# Side-chain substitutions in a nanobody against a phage VRR-NUC protein

The target is a VRR-NUC domain containing protein from an uncultured Caudovirales phage.

Target sequence: MVPVPTSYQAKSDYLQNNLLILRMRESQIQSQIIHWLEKEGWLVVKIIQTNKNGWPDLQIHKLGVTIFIEVKSENGIVSELQRYRHKQLTEAGFFVFITKSLKELQHEFITISEKLRQQRLVGNLN

Starting nanobody, numbered sequentially along the chain: QVQLVESGGGLVQAGGSLRLSCAASGSTFLAFQMGWYRQAPGKQRELVAAIILSGTTNYADSVKGRFTLSRDNAKNTVYLQMNSLKPEDTAVYYCNVGNSPSYWGQGTQVTVSS

The two are predicted to dock like this:
């Protein structure tokens, strides 16, 4: 006989399950982003633990450029501590992208690739 | 290596405007990210604004709404339109490409008189 949850227990289980679903979705999105960025030639570092709470999920590096990426599920919220950390990074001269999907990030990075190709066709920047 | 040529600094009265420009030559990918920093006497160099090839920009809080950074990707040149200038904007302004290694221009003086 399966126990019938109490109202308090049902609320607690509901909240815990929704948090797990959000973490699974973010993890899946993050993995897709890592794979795609590596295919595009970026050195991607997934940040597991730092001495600074609110640090972005990913650091990516290519030819003297470093970018930070915060990955969120569709319903994910950027916390106040994350916003504080992003401001610190921005003031230090870094870009921080917040993305909710591979497609959103690809749009930004494909536009960048097109502009780089355009620069080679128009300018001789030797 | 990257060469940076800055121009457009000068003396202006408070409330006035200036437009700075910086042209980068050399490595195409380092111009992926370009920006302006400033340094007033006795202070640390601080970010003013930065832009990447897509046009996405970051601004320091102190200049938001007054300064506009744009780029011409065909010329690998960035332009900083500085409006509503204040005496506290007085500094040497440096153009920069990349983060590591960072390449800097020689700087252009902006002086805003009261």
């Amino acid at each position: 006989m399966v126990p019938v949850p109490t109202s308090y227990q049902a609320k607690s289980d509901y909240l815990q399950n929704n948090l797990l679903i959000l973490r699974m979705r973010e993890s899946q999105i993050q993995s897709q982003i890592i794979h795609w960025l590596e295919k595009e030639g970026w050195l991607v570092v997934k940040i597991i633990q730092t001495n600074k709470n609110g640090w972005p999920d990913l650091q990516i590096h290519k030819l003297g450029v470093t970018i930070f990426i915060e990955v969120k599920s569709e319903n994910g919220i950027v916390s106040e501590l994350q916003r504080y950390r992003h401001k610190q990074l921005t003031e230090a001269g870094f870009f921080v992208f917040i993305t909710k999907s591979l497609k959103e990030l690809q749009h930004e990075f494909i536009t960048i690739s097109e502009k780089l190709r355009q620069q080679r066709l128009v300018g001789n920047l030797n | 290596q990257v060469q940076l040529v800055e121009s457009g600094g000068g003396l202006v009265q408070a409330g006035g405007s200036l437009r700075l420009s910086c042209a980068a030559s050399g490595s195409t990918f380092l111009a992926f990210q370009m920006g302006w920093y400033r340094q007033a006497p006795g202070k640390q160099r601080e970010l003013v604004a930065a832009i990447i090839l897509s046009g996405t920009t970051n601004y320091a809080d102190s200049v938001k709404g007054r300064f506009t950074l744009s780029r011409d990707n065909a010329k690998n040149t960035v332009y900083l339109q500085m409006n509503s200038l204040k005496p506290e904007d007085t500094a040497v302004y440096y153009c920069n490409v990349g983060n590591s290694p960072s390449y800097w221009g020689q700087g252009t003086q902006v002086t805003v008189s009261s």

Every structure and binding outcome here is a prediction from a modeled interface, and nothing has been measured.

## A50D + T56V

We begin in the binder's CDR2. Ala50 and Thr56 both rest against the target's Phe95, and Thr56 also hydrogen-bonds to its Glu108.

The mutant is predicted to bind far more weakly, and the starting design remains the running best. No reliable pose emerges. Aspartate puts a charge beside an aromatic ring, and valine lacks threonine's hydroxyl, so either substitution could be responsible.

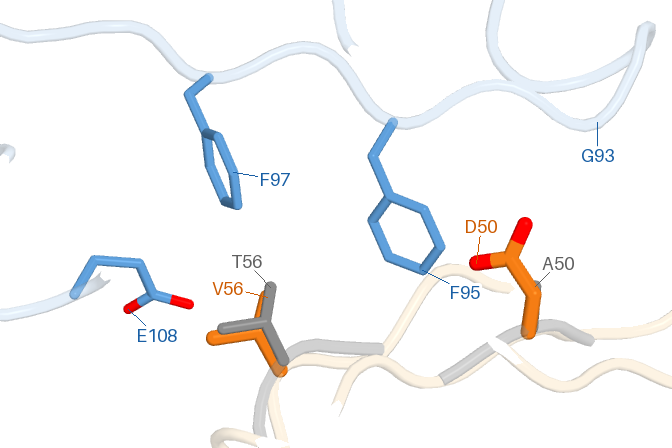
A50D + T56V near the target's Gly93, Phe95, Phe97 and Glu108, with old side chains in gray, new ones in orange and target residues in blue. Here and below, any dashes link polar atoms that lie close in one sampled model; the text follows the consensus of the predictions, so the two can differ.

## Q33M + S100H

Gln33, in CDR1, touches the target's Phe95 and hydrogen-bonds to the backbone of Gly93. Ser100, in CDR3, makes a backbone-to-backbone hydrogen bond with the target's Gly64.

Here the predicted effect is negative, and the model cannot place the binder with confidence. Methionine cannot replace glutamine's hydrogen bond, and histidine may fit poorly where the backbones meet. We can't separate the two.

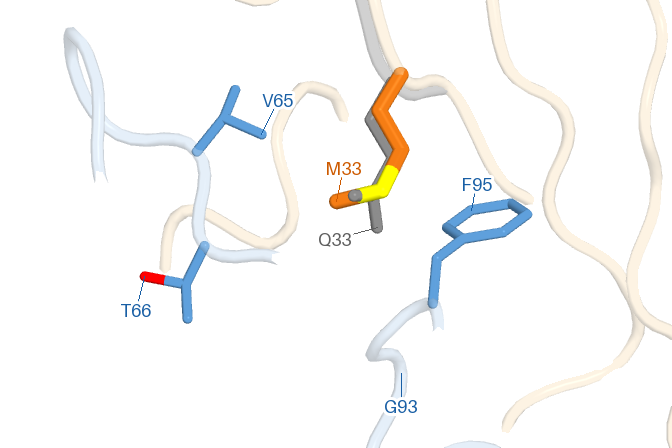
Q33M beside the target's Val65, Thr66, Gly93 and Phe95.

## F32Y + I51L

Phe32, in CDR1, lies against a hydrophobic patch formed by the target's Val65, Ile67 and Ile112. Ile51, in CDR2, only grazes Phe95.

This pair is computed to be unfavorable, and its pose is uncertain. Tyrosine's hydroxyl may be unwelcome among those nonpolar side chains, though leucine could also disturb CDR2.

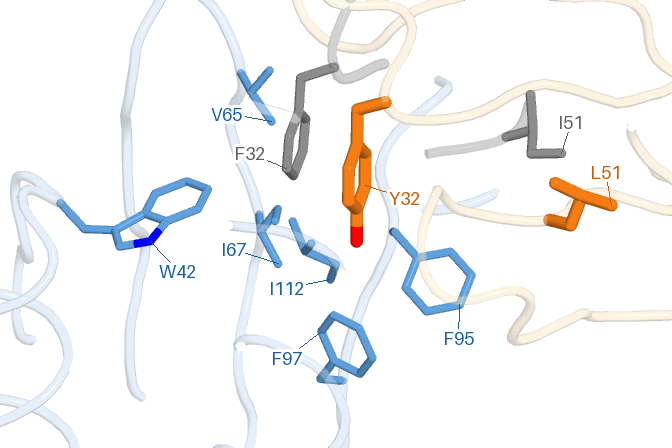
F32Y + I51L with target residues including Val65, Ile67, Phe95 and Ile112.

## I52E

Now take a single substitution. The binder's Ile52, in CDR2, sits against the target's Phe95 and Phe97.

With glutamate there, the predicted effect is strongly negative. We get no trustworthy pose, but the chemistry suggests a reason: a carboxylate would give up water to lie against aromatic rings, with the target's negative Glu108 nearby.

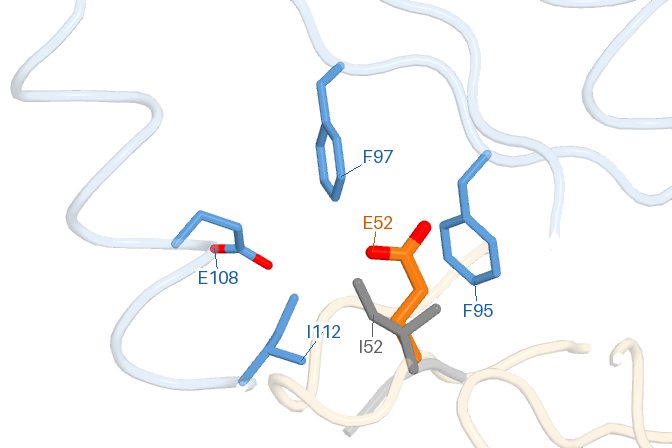
I52E near the target's Phe95, Phe97, Glu108 and Ile112.

## I52L

Stay with Ile52 and its contacts to Phe95 and Phe97, and substitute leucine.

This mutant is predicted to bind more tightly and becomes the running best. Leu52 keeps both rings and also reaches the target's Ile67. Leucine has the same size as isoleucine but branches one carbon farther out, which probably fills this hydrophobic site better.

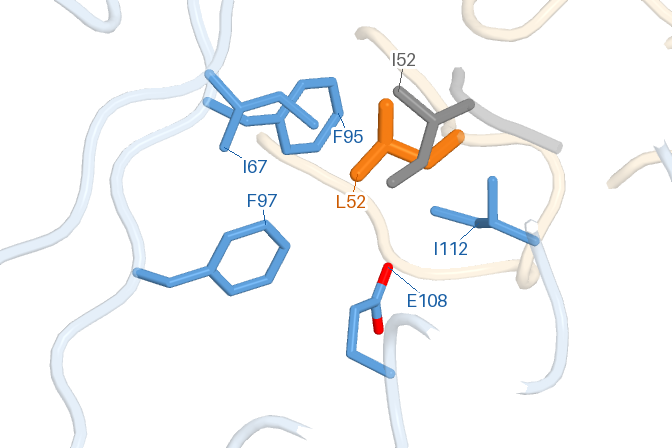
I52L with the target's Ile67, Phe95, Phe97, Glu108 and Ile112.

## F32Y + I51S

With Leu52 in place, the binder's Phe32 contacts the target's Trp42, Leu63, Val65, Ile112 and Leu116. Ile51 still only brushes Phe95.

The combination is computed to be highly unfavorable, with no dependable pose. Both mutants containing Tyr32 lose ground, but both also change position 51, so tyrosine's role is unproven. Serine may remove packing that supports CDR2 from within the nanobody.

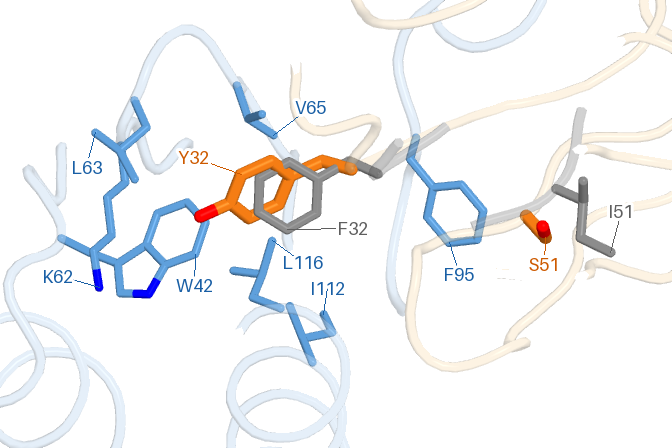
F32Y + I51S with target residues including Trp42, Leu63, Val65, Phe95 and Leu116.

## L53K + S100L

Leu53, in CDR2, leans on Lys115 and Leu116 in a target helix. Ser100 still pairs with the backbone of the target's Gly64.

Much weaker binding is predicted, and the model settles on no clear arrangement. Lysine would bring a positive charge toward Lys115, while leucine could crowd the backbone pairing. Either might be enough.

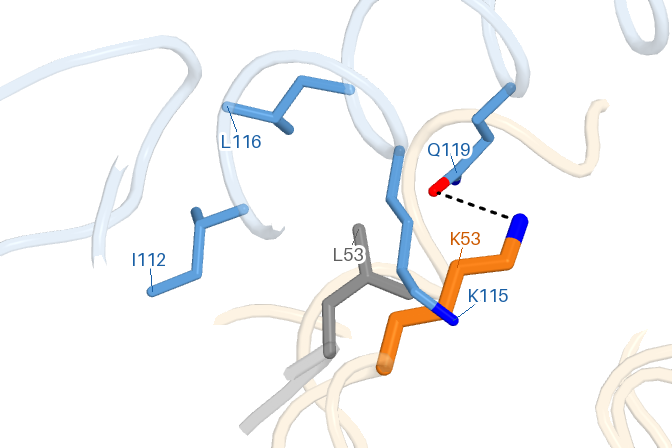
L53K beside the target's Ile112, Lys115, Leu116 and Gln119.

## T28D + L30I

Both substitutions are in CDR1. Thr28 makes only glancing contact with the target's Asn124, and Leu30 rests on its Gln119.

The predicted effect is positive, so both join Leu52 in the running best. Asp28 has no persistent target contact, while Ile30 lies against Leu116. In CDR3, Ser100 gains packing against Gly64, but Asn99 loses its contact with Phe94 and its hydrogen bond to the Thr66 backbone. A more hydrophobic partner for position 30 is a plausible explanation, although neither substitution is tested alone.

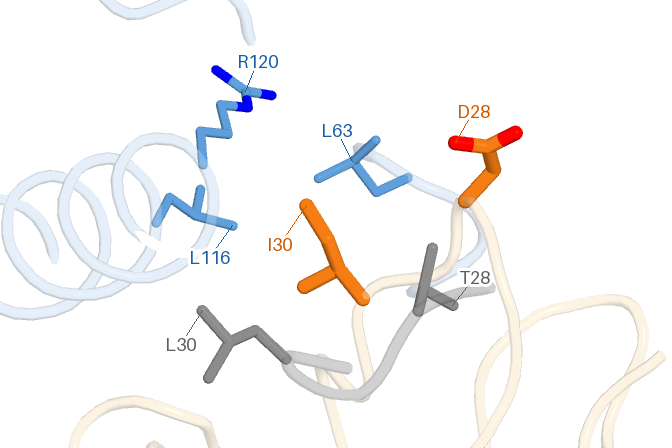
T28D + L30I near the target's Leu63, Leu116 and Arg120.

## L52Y

Back in CDR2, Leu52 nestles against the target's Ile67, Phe95 and Phe97.

Tyrosine is computed to be very unfavorable here, and the binder's placement becomes uncertain. You might expect one aromatic ring to suit others, but a site that accommodates isoleucine and leucine may lack room for a rigid ring tipped with a hydroxyl.

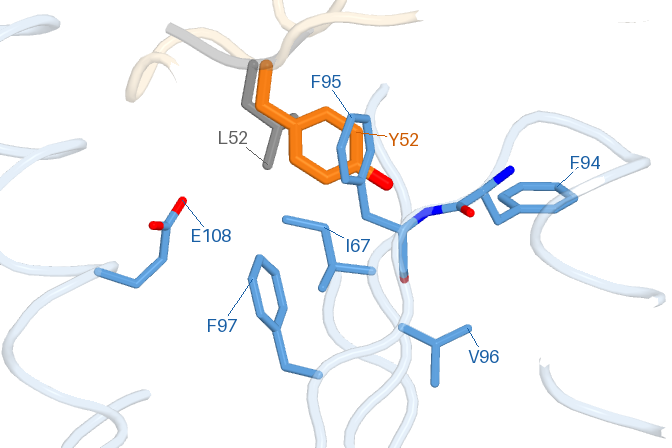
L52Y among target residues including Ile67, Phe95, Phe97 and Glu108.

## S100D

The binder's Ser100 both touches the target's Gly64 and hydrogen-bonds to it, backbone to backbone.

The aspartate mutant is predicted to bind far more weakly and gives no convincing pose. Aspartate could make the same backbone bond in principle, so the side chain is the likely problem. Histidine and leucine also appear in weaker mutants, consistent with this close approach needing something small.

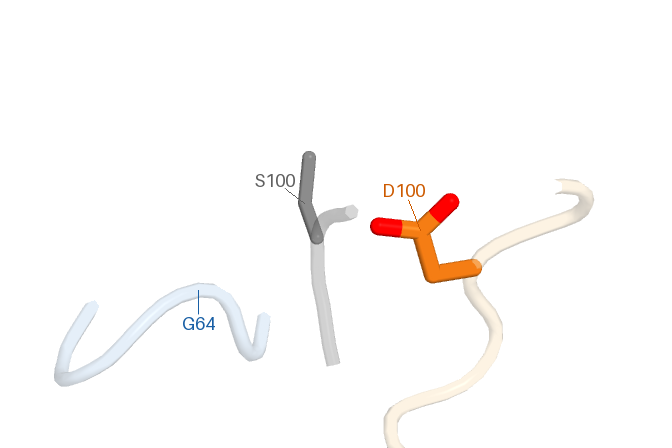
S100D next to the target's Gly64.

## L53R

Leu53 now lies along the target's Lys115, Leu116 and Gln119, and we replace it with arginine.

The predicted effect is large and negative, with the pose unresolved. This time position 53 changes alone. Arginine probably sacrifices compact hydrophobic packing and is repelled by Lys115, a reading that also fits the earlier lysine mutant.

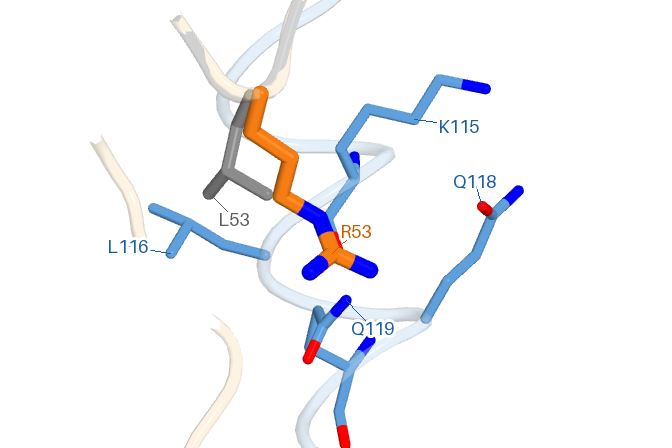
L53R with the target's Lys115, Leu116, Gln118 and Gln119.

## A50Y + I51V

Of these CDR2 neighbors, Ala50 sits against the target's Phe95 and Ile51 hardly reaches it.

Together the substitutions are computed to be strongly unfavorable. Tyr50 still touches Phe95 and Val51 makes no lasting contact, but the whole binder shifts. Its framework Tyr37 gains a hydrogen bond to the Thr90 backbone and a contact with Glu91. Meanwhile, Phe32 loses Trp42 and Leu63, and Gln33 loses Phe95. The large ring may be levering the binder out of position, though valine's share is unknown.

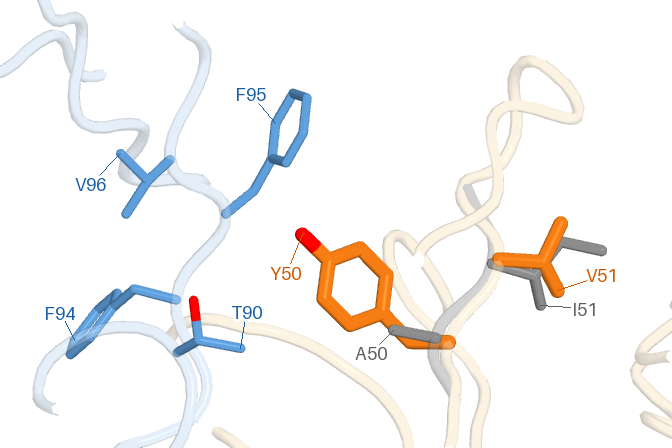
A50Y + I51V near the target's Thr90, Phe94, Phe95 and Val96.

## T56K

The binder's Thr56 touches the target's Phe95 and Phe97 while hydrogen-bonding to Glu108.

With lysine, the design is predicted to bind much more weakly. Lys56 keeps both aromatic contacts, but the hydrogen bond disappears and no salt bridge replaces it. The binder's Asp61 also comes close to the like-charged Glu91 of the target. A short, well-placed hydroxyl seems to serve Glu108 better than a long, flexible, positive side chain.

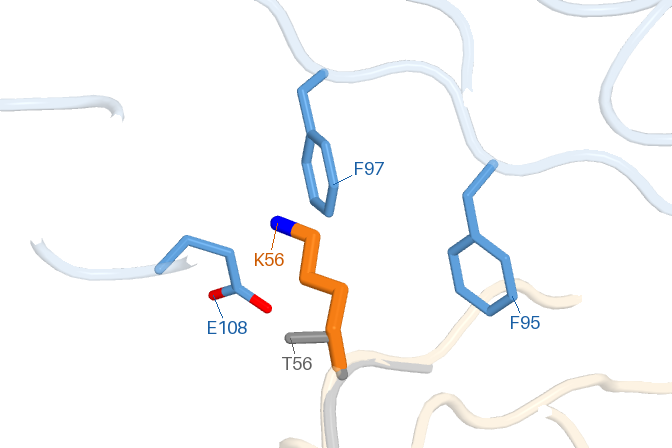
T56K with the target's Phe95, Phe97 and Glu108.

## F32N

We return to the binder's Phe32, surrounded by the target's Trp42, Leu63, Val65, Ile112 and Leu116.

For asparagine, the predicted effect is sharply negative, and no credible pose is found. A small polar amide probably covers this oily patch poorly and finds few partners for its hydrogen bonds.

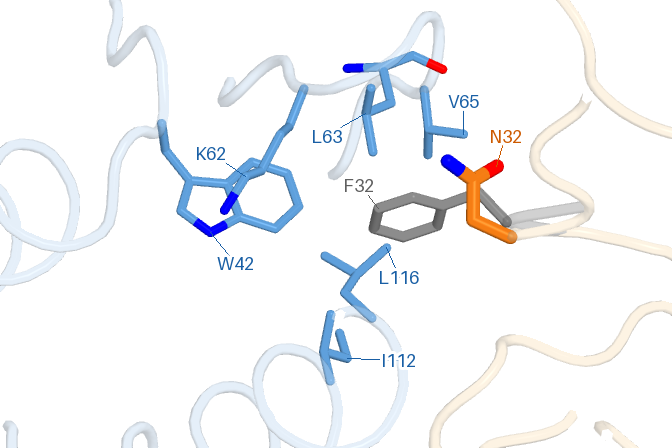
F32N among target residues including Trp42, Leu63, Val65, Ile112 and Leu116.

## L53T + T56N

Leu53 contacts the target's Lys115, Leu116 and Gln119. Thr56 covers Phe95 and Phe97 and bonds to Glu108.

This mutant is computed to be very unfavorable, again without a secure pose. Threonine offers the helix less nonpolar surface, and asparagine may not reproduce the geometry of the bond to Glu108. Both could contribute.

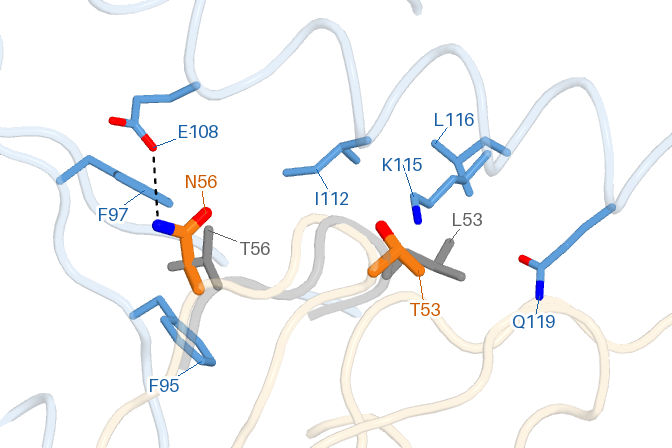
L53T + T56N with target residues including Phe95, Glu108, Lys115 and Leu116.

## L52F + L53S

These adjacent leucines face different parts of the target. Leu52 meets Ile67, Phe95 and Phe97, while Leu53 meets Lys115, Leu116 and Gln119.

Binding is predicted to be far weaker, and the model offers no firm placement. Phenylalanine may be too bulky, as tyrosine seems to be, and serine gives up most of the packing surface at 53. We can't apportion the loss.

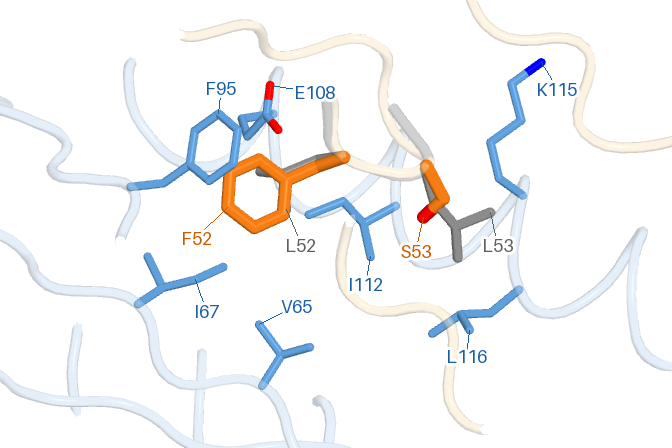
L52F + L53S with target residues including Ile67, Phe95, Lys115 and Leu116.

## F32I + L53I

Phe32 touches the target's Trp42, Leu63, Val65, Ile112 and Leu116, and Leu53 touches its Lys115, Leu116 and Gln119. Both become isoleucine.

The pair is computed to be favorable and is carried into the running best. Ile32 keeps Leu63, Val65 and Leu116 and adds Lys62, giving up Trp42 and Ile112. Ile53 takes up Ile112 in place of Gln119.

Elsewhere, the binder's Gln33 gains Val65, Leu47 gains Gly93, and Asn99 forms a backbone hydrogen bond with Gly64. Asn58 loses a hydrogen bond to the Phe94 backbone, and Ser100 loses its packing against Gly64. The two isoleucines may share the hydrophobic surface more comfortably, but neither can take the credit alone.

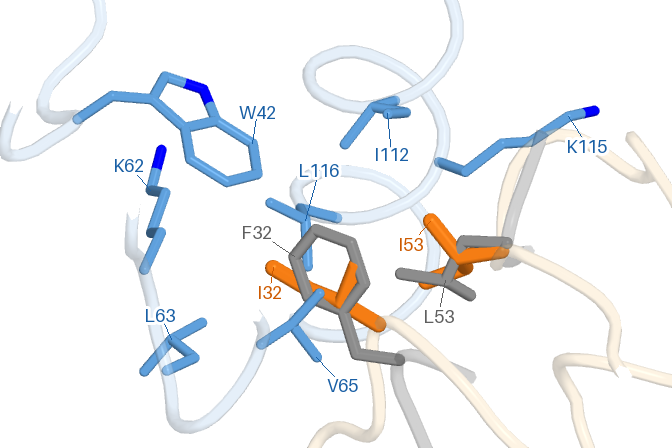
F32I + L53I with target residues including Lys62, Leu63, Val65, Ile112 and Leu116.

## T28D + L30I + F32I + I52L + L53I

These substitutions make up the best design overall. It is predicted to bind far more tightly than the start, with a confidently modeled interface.

Its sequence: QVQLVESGGGLVQAGGSLRLSCAASGSDFIAIQMGWYRQAPGKQRELVAAILISGTTNYADSVKGRFTLSRDNAKNTVYLQMNSLKPEDTAVYYCNVGNSPSYWGQGTQVTVSS

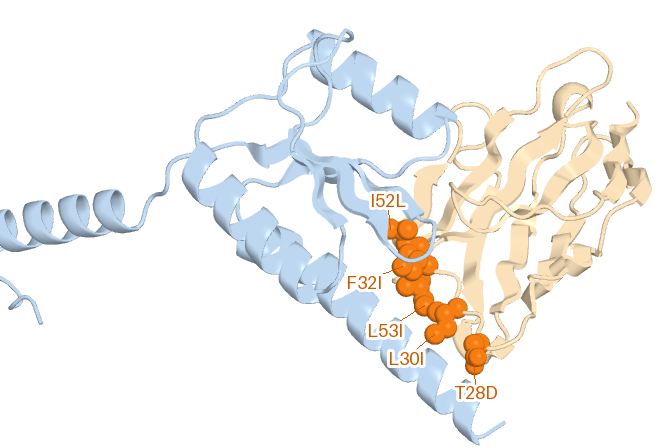
The whole complex, with the target in pale blue, the binder in pale orange and the side chains that differ from the start as orange spheres.

## What the target wants from a binder

The predictions favor medium-sized, branched hydrophobic side chains across CDR1 and CDR2. Leucine at binder position 52 fits the target's Ile67, Phe95 and Phe97, and is the one gain traced to a single substitution. Isoleucines at 30, 32 and 53 converge on the target's Leu116, with Ile32 also covering Leu63 and Val65, and Ile53 covering Ile112 and Lys115.

Around them, the favored design keeps small residues and precise polar contacts. Ala50 lies against the target's Phe95, Ser54 and Thr56 hydrogen-bond to Glu108, and Gln33 bonds to the Gly93 backbone. Asn99 and Ser100 pair with the backbone of Gly64. From the framework, Asp61 forms a salt bridge with Lys87, and Asn73 and Asn76 bond to Gln119, though these contacts are untested by substitution.

The clearest things to avoid, according to the predictions, are a charge at 52, 53, 56 or 100, tyrosine at 52, and a small polar residue at 32. Paired substitutions also caution, less firmly, against bulk or charge at 50 and polar residues at 53. Above all, the predictions favor preserving the hydrogen bonds while adjusting the shape of side chains that are already hydrophobic.